A minibinder for an S-protein homolog from Cannabaceae

The surface covered by the binder was made mostly of β-strands, with exposed backbone, aromatic side chains and a scattering of charges. It belonged to an S-protein homolog from Cannabaceae, and the binder was a 64-residue miniprotein.

Target sequence: MVMSNGIMVEGRTKVRIMNELEPVYLNLTCHCKSKDDDIGTKVVAYGEWFEFDFKPNIWGTTLFFCSMSWDNNNTVTTHNFDIYKSSRDKDKGSLCWWMIKVDKPCTRL

Starting binder: MIHAERVGFFKRGERFAIQLDGETEARRATFISARGRSLAFRLDDGTLVTVPASEVSRVVRPLQ

Predicted structure:
Amino acid sequence: MVMSNGIMVEGRTKVRIMNELEPVYLNLTCHCKSKDDDIGTKVVAYGEWFEFDFKPNIWGTTLFFCSMSWDNNNTVTTHNFDIYKSSRDKDKGSLCWWMIKVDKPCTRL
Amino acid sequence: MIHAERVGFFKRGERFAIQLDGETEARRATFISARGRSLAFRLDDGTLVTVPASEVSRVVRPLQ
């Protein structure tokens, strides 16, 4: 008996995705899905986040990927990220927290 | 261009070391939960501490 006064709940994994798009401060549009689940499209204001949770499958093949873009009026640049992949992330914890940031190219004009 | 930067993986009850302001040694702490933009920990003396996600570099796993 691991616990004498409660029921052990098997670990679910929660992913948190936070908009840290500085210095542009734009909305982040994010669509995450797996083979079996579609989280839907989320629009996240700067400094805000959304979360979703799931139980990784017993075969160790769970993959969530997200398509992300920022809403800058007439320009959309889409990036894809493997937000959770069992081969990488299994057994590392139950809350996986991401910050989405702007890469600043080091370019002189 | 954008990139995804991982703050980390956290589980309630997991042990960490937290570097506090003005102290020369990191303090042992237990992760409790995320709260807003911060991570909540309990120090071994029972004190609650919050660490902003932006300052997660102050939170380290002890070497094994």

At the outset, the binder's first strand lay along the target from S94 to D103, joined to it by backbone hydrogen bonds, while a binder loop reached toward the target's R16 and M18. Each round made one or more swaps in the best design so far, the baseline. All structures and outcomes here were predicted by a model, and none was checked by experiment.

Round 1. G8I put a branched side chain into the binder's first strand, where glycine had formed a backbone hydrogen bond with target W97. The variant was inferior by the score, and the model could not place it reliably. No target residue lay near the side chain, so the cost may have arisen in the binder's own fold.

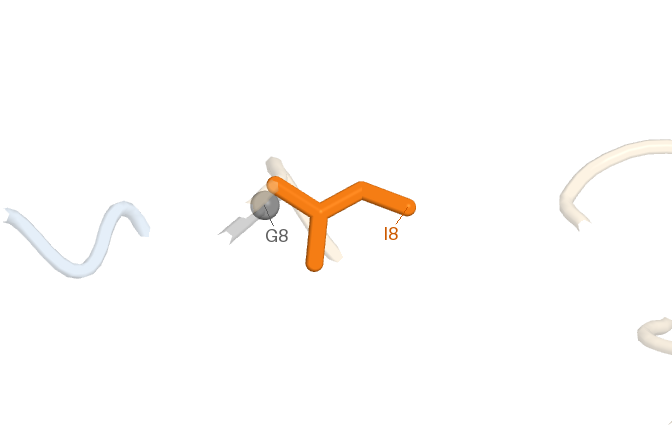
G8I, with no target residue near enough to draw; close-ups show the old side chain in gray, the new in orange and target residues in blue. Dashes in these pictures mark polar contacts in a single prediction; the discussion ignores those that don't recur across predictions.

Round 2. R37W replaced a binder loop arginine that rested on target M18, formed a salt bridge with E20 and hydrogen-bonded to the backbone of G47. The swap was computed to be unfavorable, leaving the complex uncertain. A rigid, uncharged indole probably could not reproduce arginine's flexible reach and polar tip.

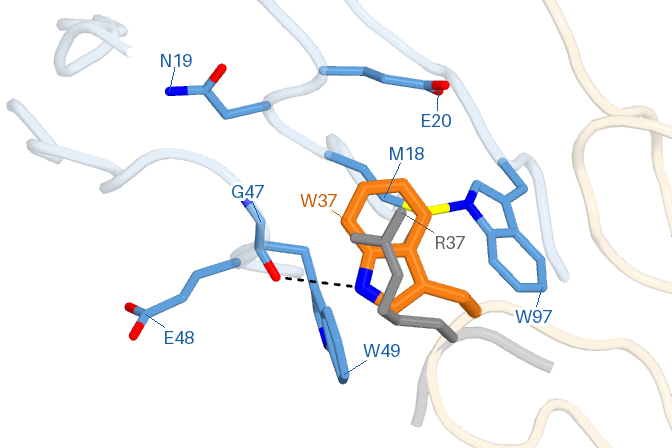
R37W beside target M18, E20, G47 and W49.

Round 3. R61A shortened an arginine in the binder's sixth strand that only grazed target K92. The score was essentially unchanged, and the baseline stayed. Alanine made no lasting contact with the target, suggesting that this position contributed little.

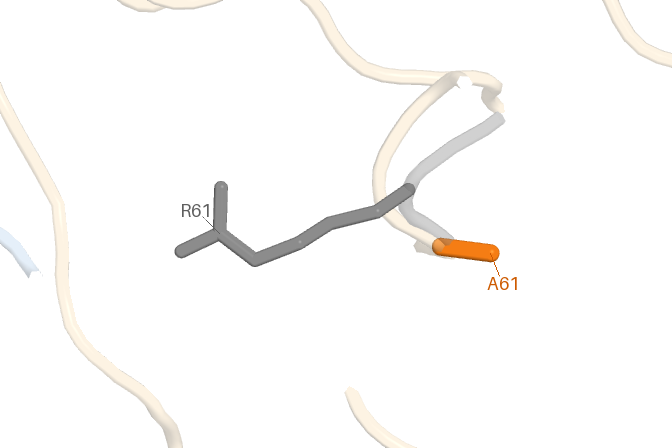
R61A, with the old binder laid onto the new pose and no target residue near enough to draw.

Round 4. M1Q and L39P came together. The binder's M1 had lain against target D103 and shared a backbone hydrogen bond with it, while its L39 had touched target W97. This pair was superior by the score and became the baseline. Q1 kept the D103 contacts and added target H79, and P39 stayed on W97. Elsewhere, binder E5 gained target M99 and binder F10 gained W97, though binder F9 left target G93. Glutamine may have suited the polar surroundings, or proline may have stiffened the loop; neither was tested alone.

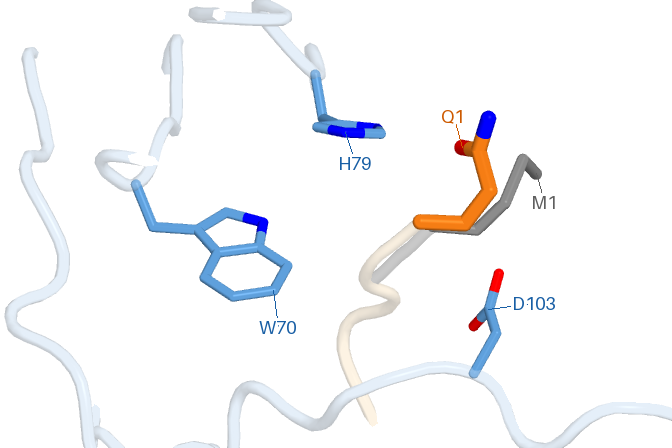
M1Q near target W70, H79 and D103.

Round 5. Q1M restored methionine where glutamine had touched target H79 and D103. With it came A34E, at a binder loop alanine that sat on target W97 and hydrogen-bonded through its backbone to R16. By the model, the variant was much less likely to bind, and it had no dependable pose. Methionine had been accommodated in the starting design, so suspicion fell mainly on a charge pressed against W97.

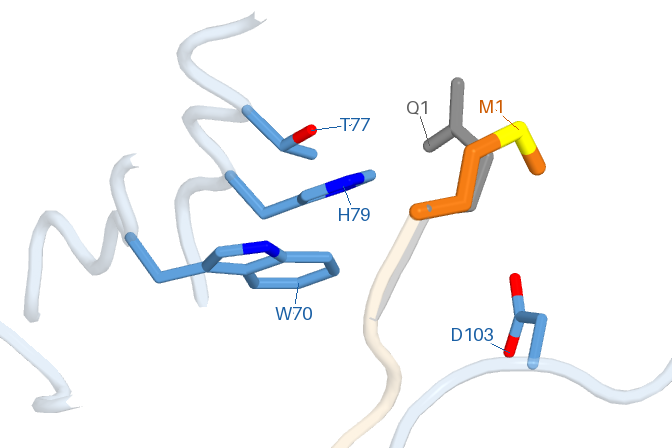
Q1M near target W70, T77, H79 and D103.

Round 6. V7K and F10M altered two hydrophobic residues in the binder's first strand. V7 had covered target W97 and M99, F10 had covered L95 and W97, and both made backbone bonds to the target strand. The computed effect was strongly unfavorable, with no trustworthy placement. Either a charge on this greasy patch or the loss of the flat ring could have been responsible.

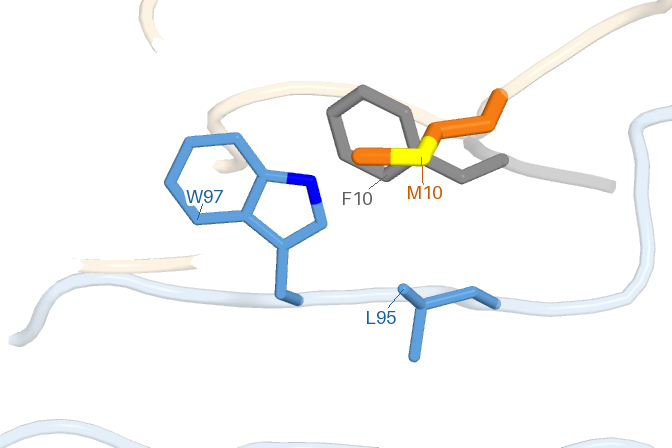
F10M beside target L95 and W97.

Round 7. F31L changed a residue in the binder's third strand with no persistent target contact, and S38V changed a loop serine that just brushed target W97. The result was far inferior by the score, and its binding mode was unresolved. Such sparse contacts did not explain the drop; the binder's fold or loop shape may have suffered.

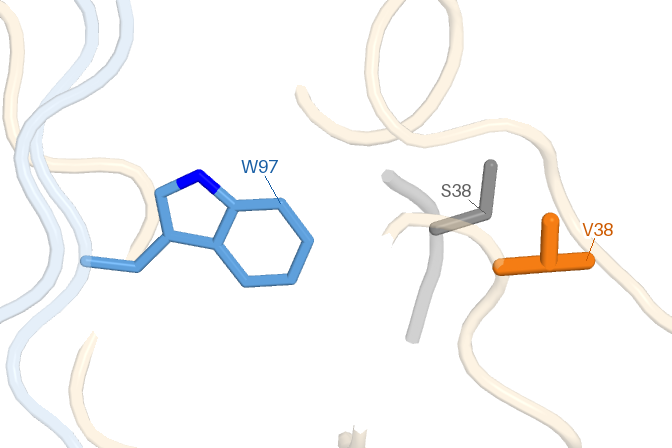
S38V next to target W97.

Round 8. R37Q put a neutral amide at the binder's position 37. In this baseline, arginine lay against target M18 and G47 and hydrogen-bonded to the G47 backbone. The model judged the variant less likely to bind. Glutamine preserved the hydrogen bond and the M18 contact but no longer nestled against G47. Together with the tryptophan result, this suggested a need for arginine's length or charge beyond simple hydrogen bonding.

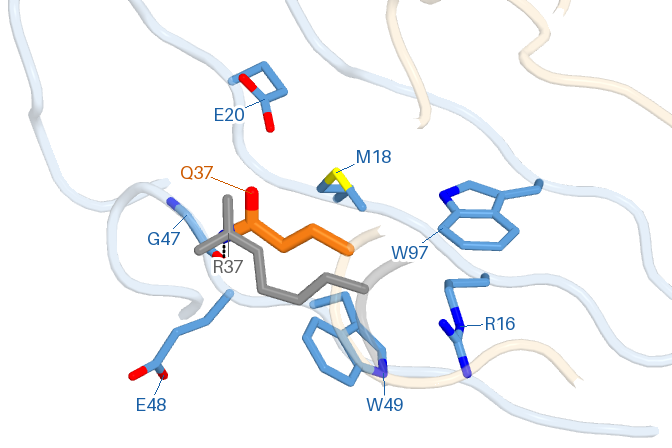
R37Q among target M18, E20, G47 and W49.

Round 9. I2Y and F10H changed both ends of the binder's first strand. I2 had filled a pocket lined by target L21, M68, W70, H79, F81, I100 and K101, while F10 had rested on L95 and W97. The score put this variant far below the baseline, and no convincing complex emerged. Tyrosine may have overfilled the pocket, and histidine may have been too polar for its patch, but the effects could not be separated.

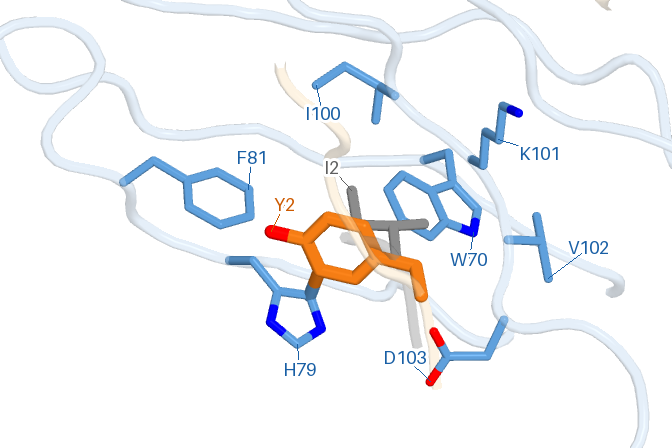
I2Y among target W70, H79, F81 and I100.

Round 10. V7F and A34R enlarged two binder residues that both touched target W97, with V7 also reaching M99 and A34 bonding to R16. The combination was computed to be highly unfavorable, and the binder's position became uncertain. Crowding around W97 was plausible, as was repulsion between the new arginine and target R16.

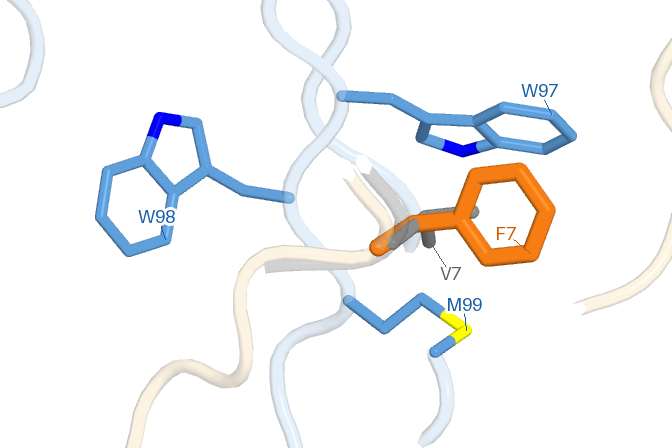
V7F beside target W97, W98 and M99.

Round 11. F10N was paired with A34E, replacing the binder's ring on target L95 and W97 and its methyl group on W97. Binding was much less likely, by the model, which found no reliable arrangement. Both swaps brought polar groups to a hydrophobic surface, where shedding their water probably earned little in return.

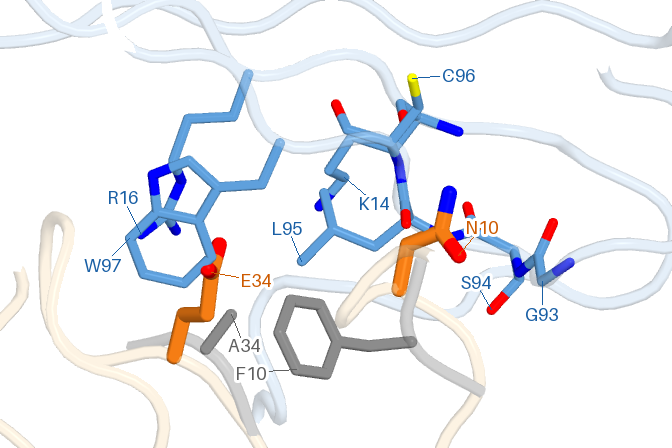
F10N and A34E, with the variant laid onto the earlier design's pose, near target R16, L95 and W97.

Round 12. Q1W and R6M were next. Binder Q1 had touched target H79 and D103; binder R6 had lain on W98 and formed a salt bridge with D89, close to the like charge of R88. The variant scored as inferior to the baseline. W1 held D103 but lost H79, M6 retained only W98, and binder H3 lost its hydrogen bond to D103. The missing polar contacts may have mattered, though neither swap could be singled out.

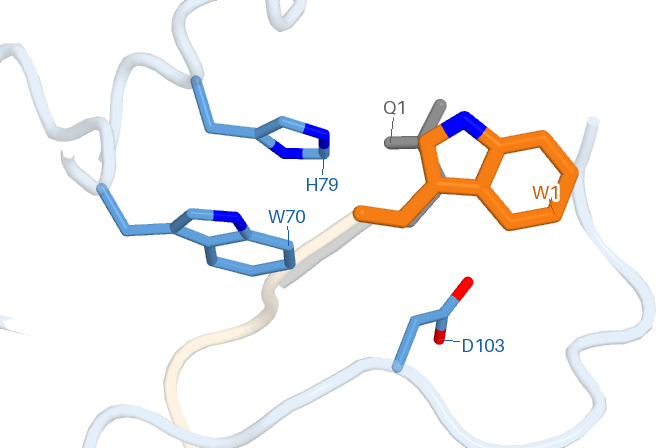
Q1W near target W70, H79 and D103.

Round 13. H3N and A4G trimmed neighboring binder residues. H3 had touched target K101 and D103, hydrogen-bonding to both, and A4 had fitted against F81 and W98. The computed outcome was unfavorable. N3 kept the backbone bond to K101 and still touched D103, but lost the hydrogen bond to D103, while G4 only skimmed its surroundings. Binder I2 shifted from target I100 toward S69 and T77. Smaller side chains and a more flexible backbone probably loosened this end of the strand.

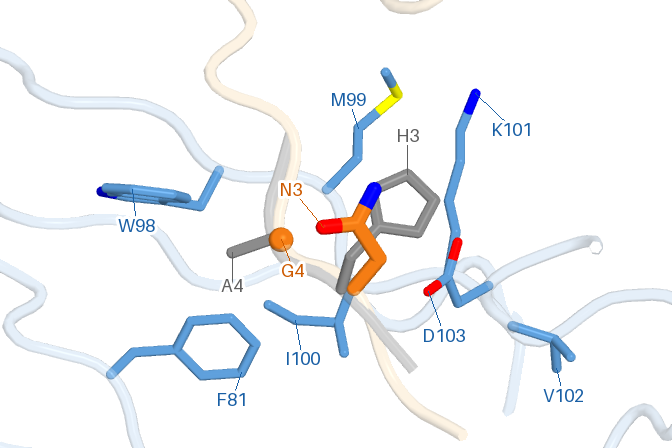
H3N and A4G near target F81, W98, K101 and D103.

Round 14. A34E was combined with S38L in the same binder loop, where alanine had sat on target W97 and serine had scarcely reached it. The variant was markedly inferior by the score and could not be placed with confidence. Every variant carrying E34 had now fallen sharply, consistent with a snug nonpolar site, although each included a second swap.

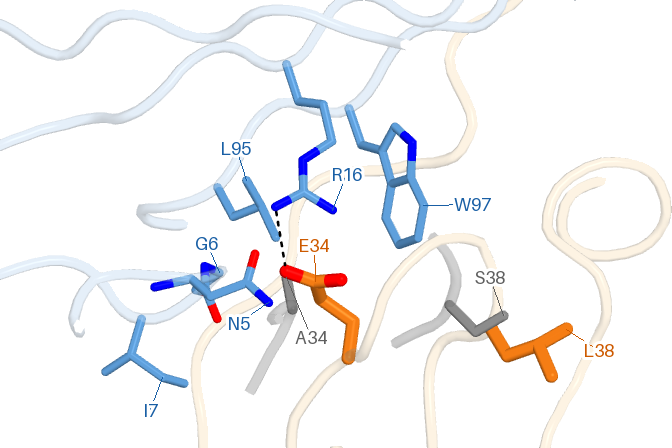
A34E and S38L near target R16, L95 and W97.

Round 15. E5I and F10N changed the binder's first strand. E5 had formed a salt bridge with target K101 and lain along M99, and F10 had covered L95 and W97. The model rated binding far less likely and gave no credible pose. Removing a charge pair and a hydrophobic anchor together probably cost too much, with each share unknown.

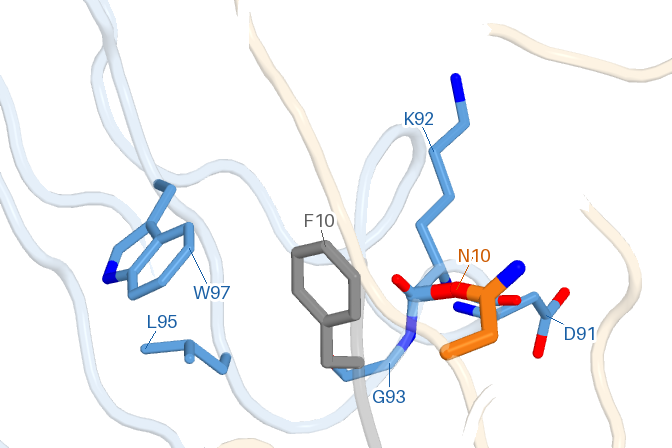
F10N near target G93, L95 and W97.

Round 16. R6K and K11R exchanged one positive side chain for another at two binder positions. R6 had contacted target D89 and W98 near R88, whereas K11 had made only glancing contact with G93 and S94. The pair was computed to be favorable and was carried forward. K6 stayed on W98, losing both the D89 salt bridge and the close approach to R88. R11 settled against G93 and hydrogen-bonded to the target's D91 backbone, and binder F9 gained W98. The new loop contacts or reduced repulsion could have helped, but neither swap was isolated.

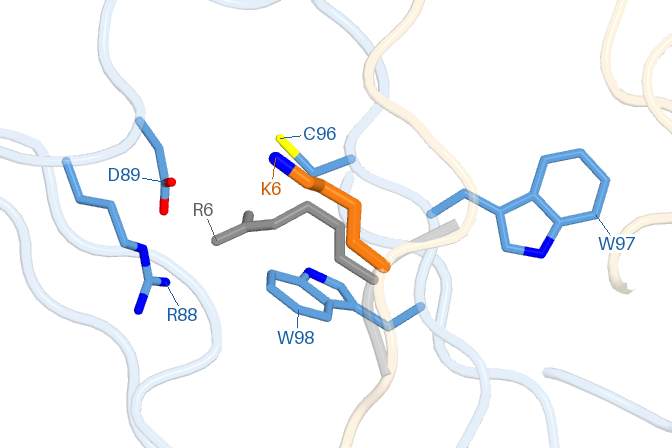
R6K beside target R88, D89 and W98.

Round 17. F9Y added a hydroxyl to a binder ring lying against target D89, K92, C96 and W98. By the model, this variant was more likely to bind, and it became the baseline. Y9 hydrogen-bonded to D89 and kept the other contacts except W98. Binder K6 also gained a salt bridge with D89, coming close to R88. The hydroxyl probably helped by giving the carboxylate a partner while preserving most of the ring's packing.

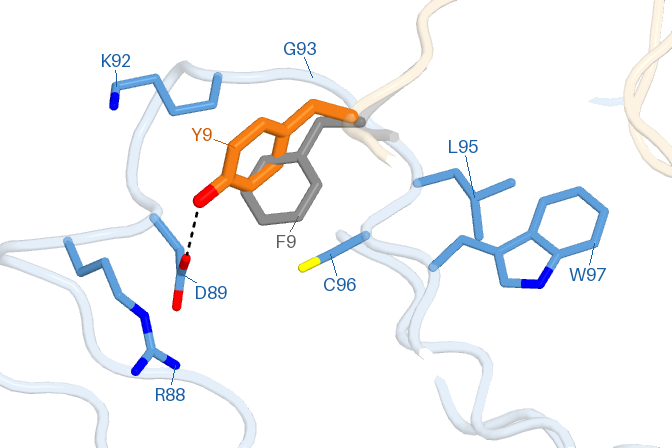
F9Y among target D89, K92 and C96.

Round 18. V7K and R37I replaced the binder's valine on target W97, W98 and M99 and its arginine against M18, G47 and W49. This variant was greatly inferior by the score, with no well-defined complex. Lysine again put a charge on a hydrophobic patch, and isoleucine lacked arginine's reach, so both may have contributed.

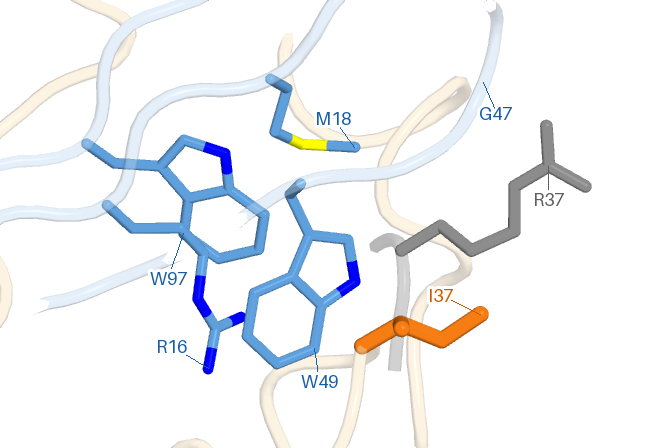
R37I near target M18, G47 and W49.

The best design was the one from round 17, carrying M1Q, R6K, F9Y, K11R and L39P. It was far superior to the start by the score, and its interface was predicted with confidence.

Final binder: QIHAEKVGYFRRGERFAIQLDGETEARRATFISARGRSPAFRLDDGTLVTVPASEVSRVVRPLQ

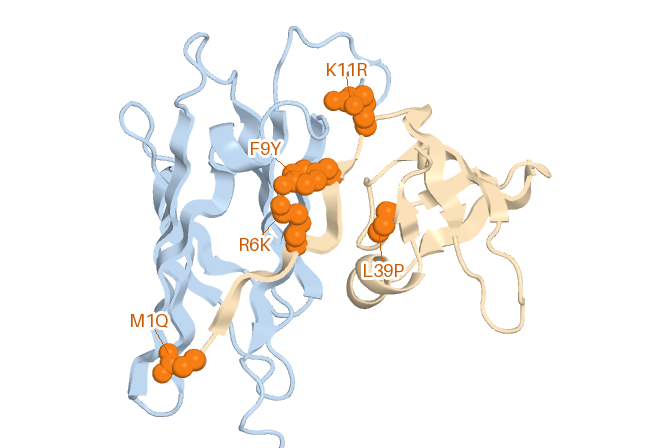
The final complex, with the target in pale blue, the binder in pale orange and side chains that differ from the start as orange spheres.

For this target, the predictions favored a binder strand paired with the backbone from S94 to D103. Its nonpolar anchors were I2 in the pocket around target W70 and I100, A4 against F81 and W98, V7 over W97 and M99, and F10 over L95 and W97. Around these, the preferred design matched binder H3 to target D103, E5 to K101, and K6 and Y9 to D89, with R11 beside G93. The binder's loop residues A34 and P39 also covered W97, and Q1 lay at D103.

Single swaps gave the clearest evidence, favoring glycine at binder position 8, tyrosine at 9 and arginine at 37, while position 61 appeared indifferent. Paired swaps suggested, less certainly, avoiding charge or extra bulk at 7 and 34, a large ring at 2, larger hydrophobic residues at 38, and loss of phenylalanine at 10. Overall, the model favored a close nonpolar fit around target W97, bordered by well-matched polar groups.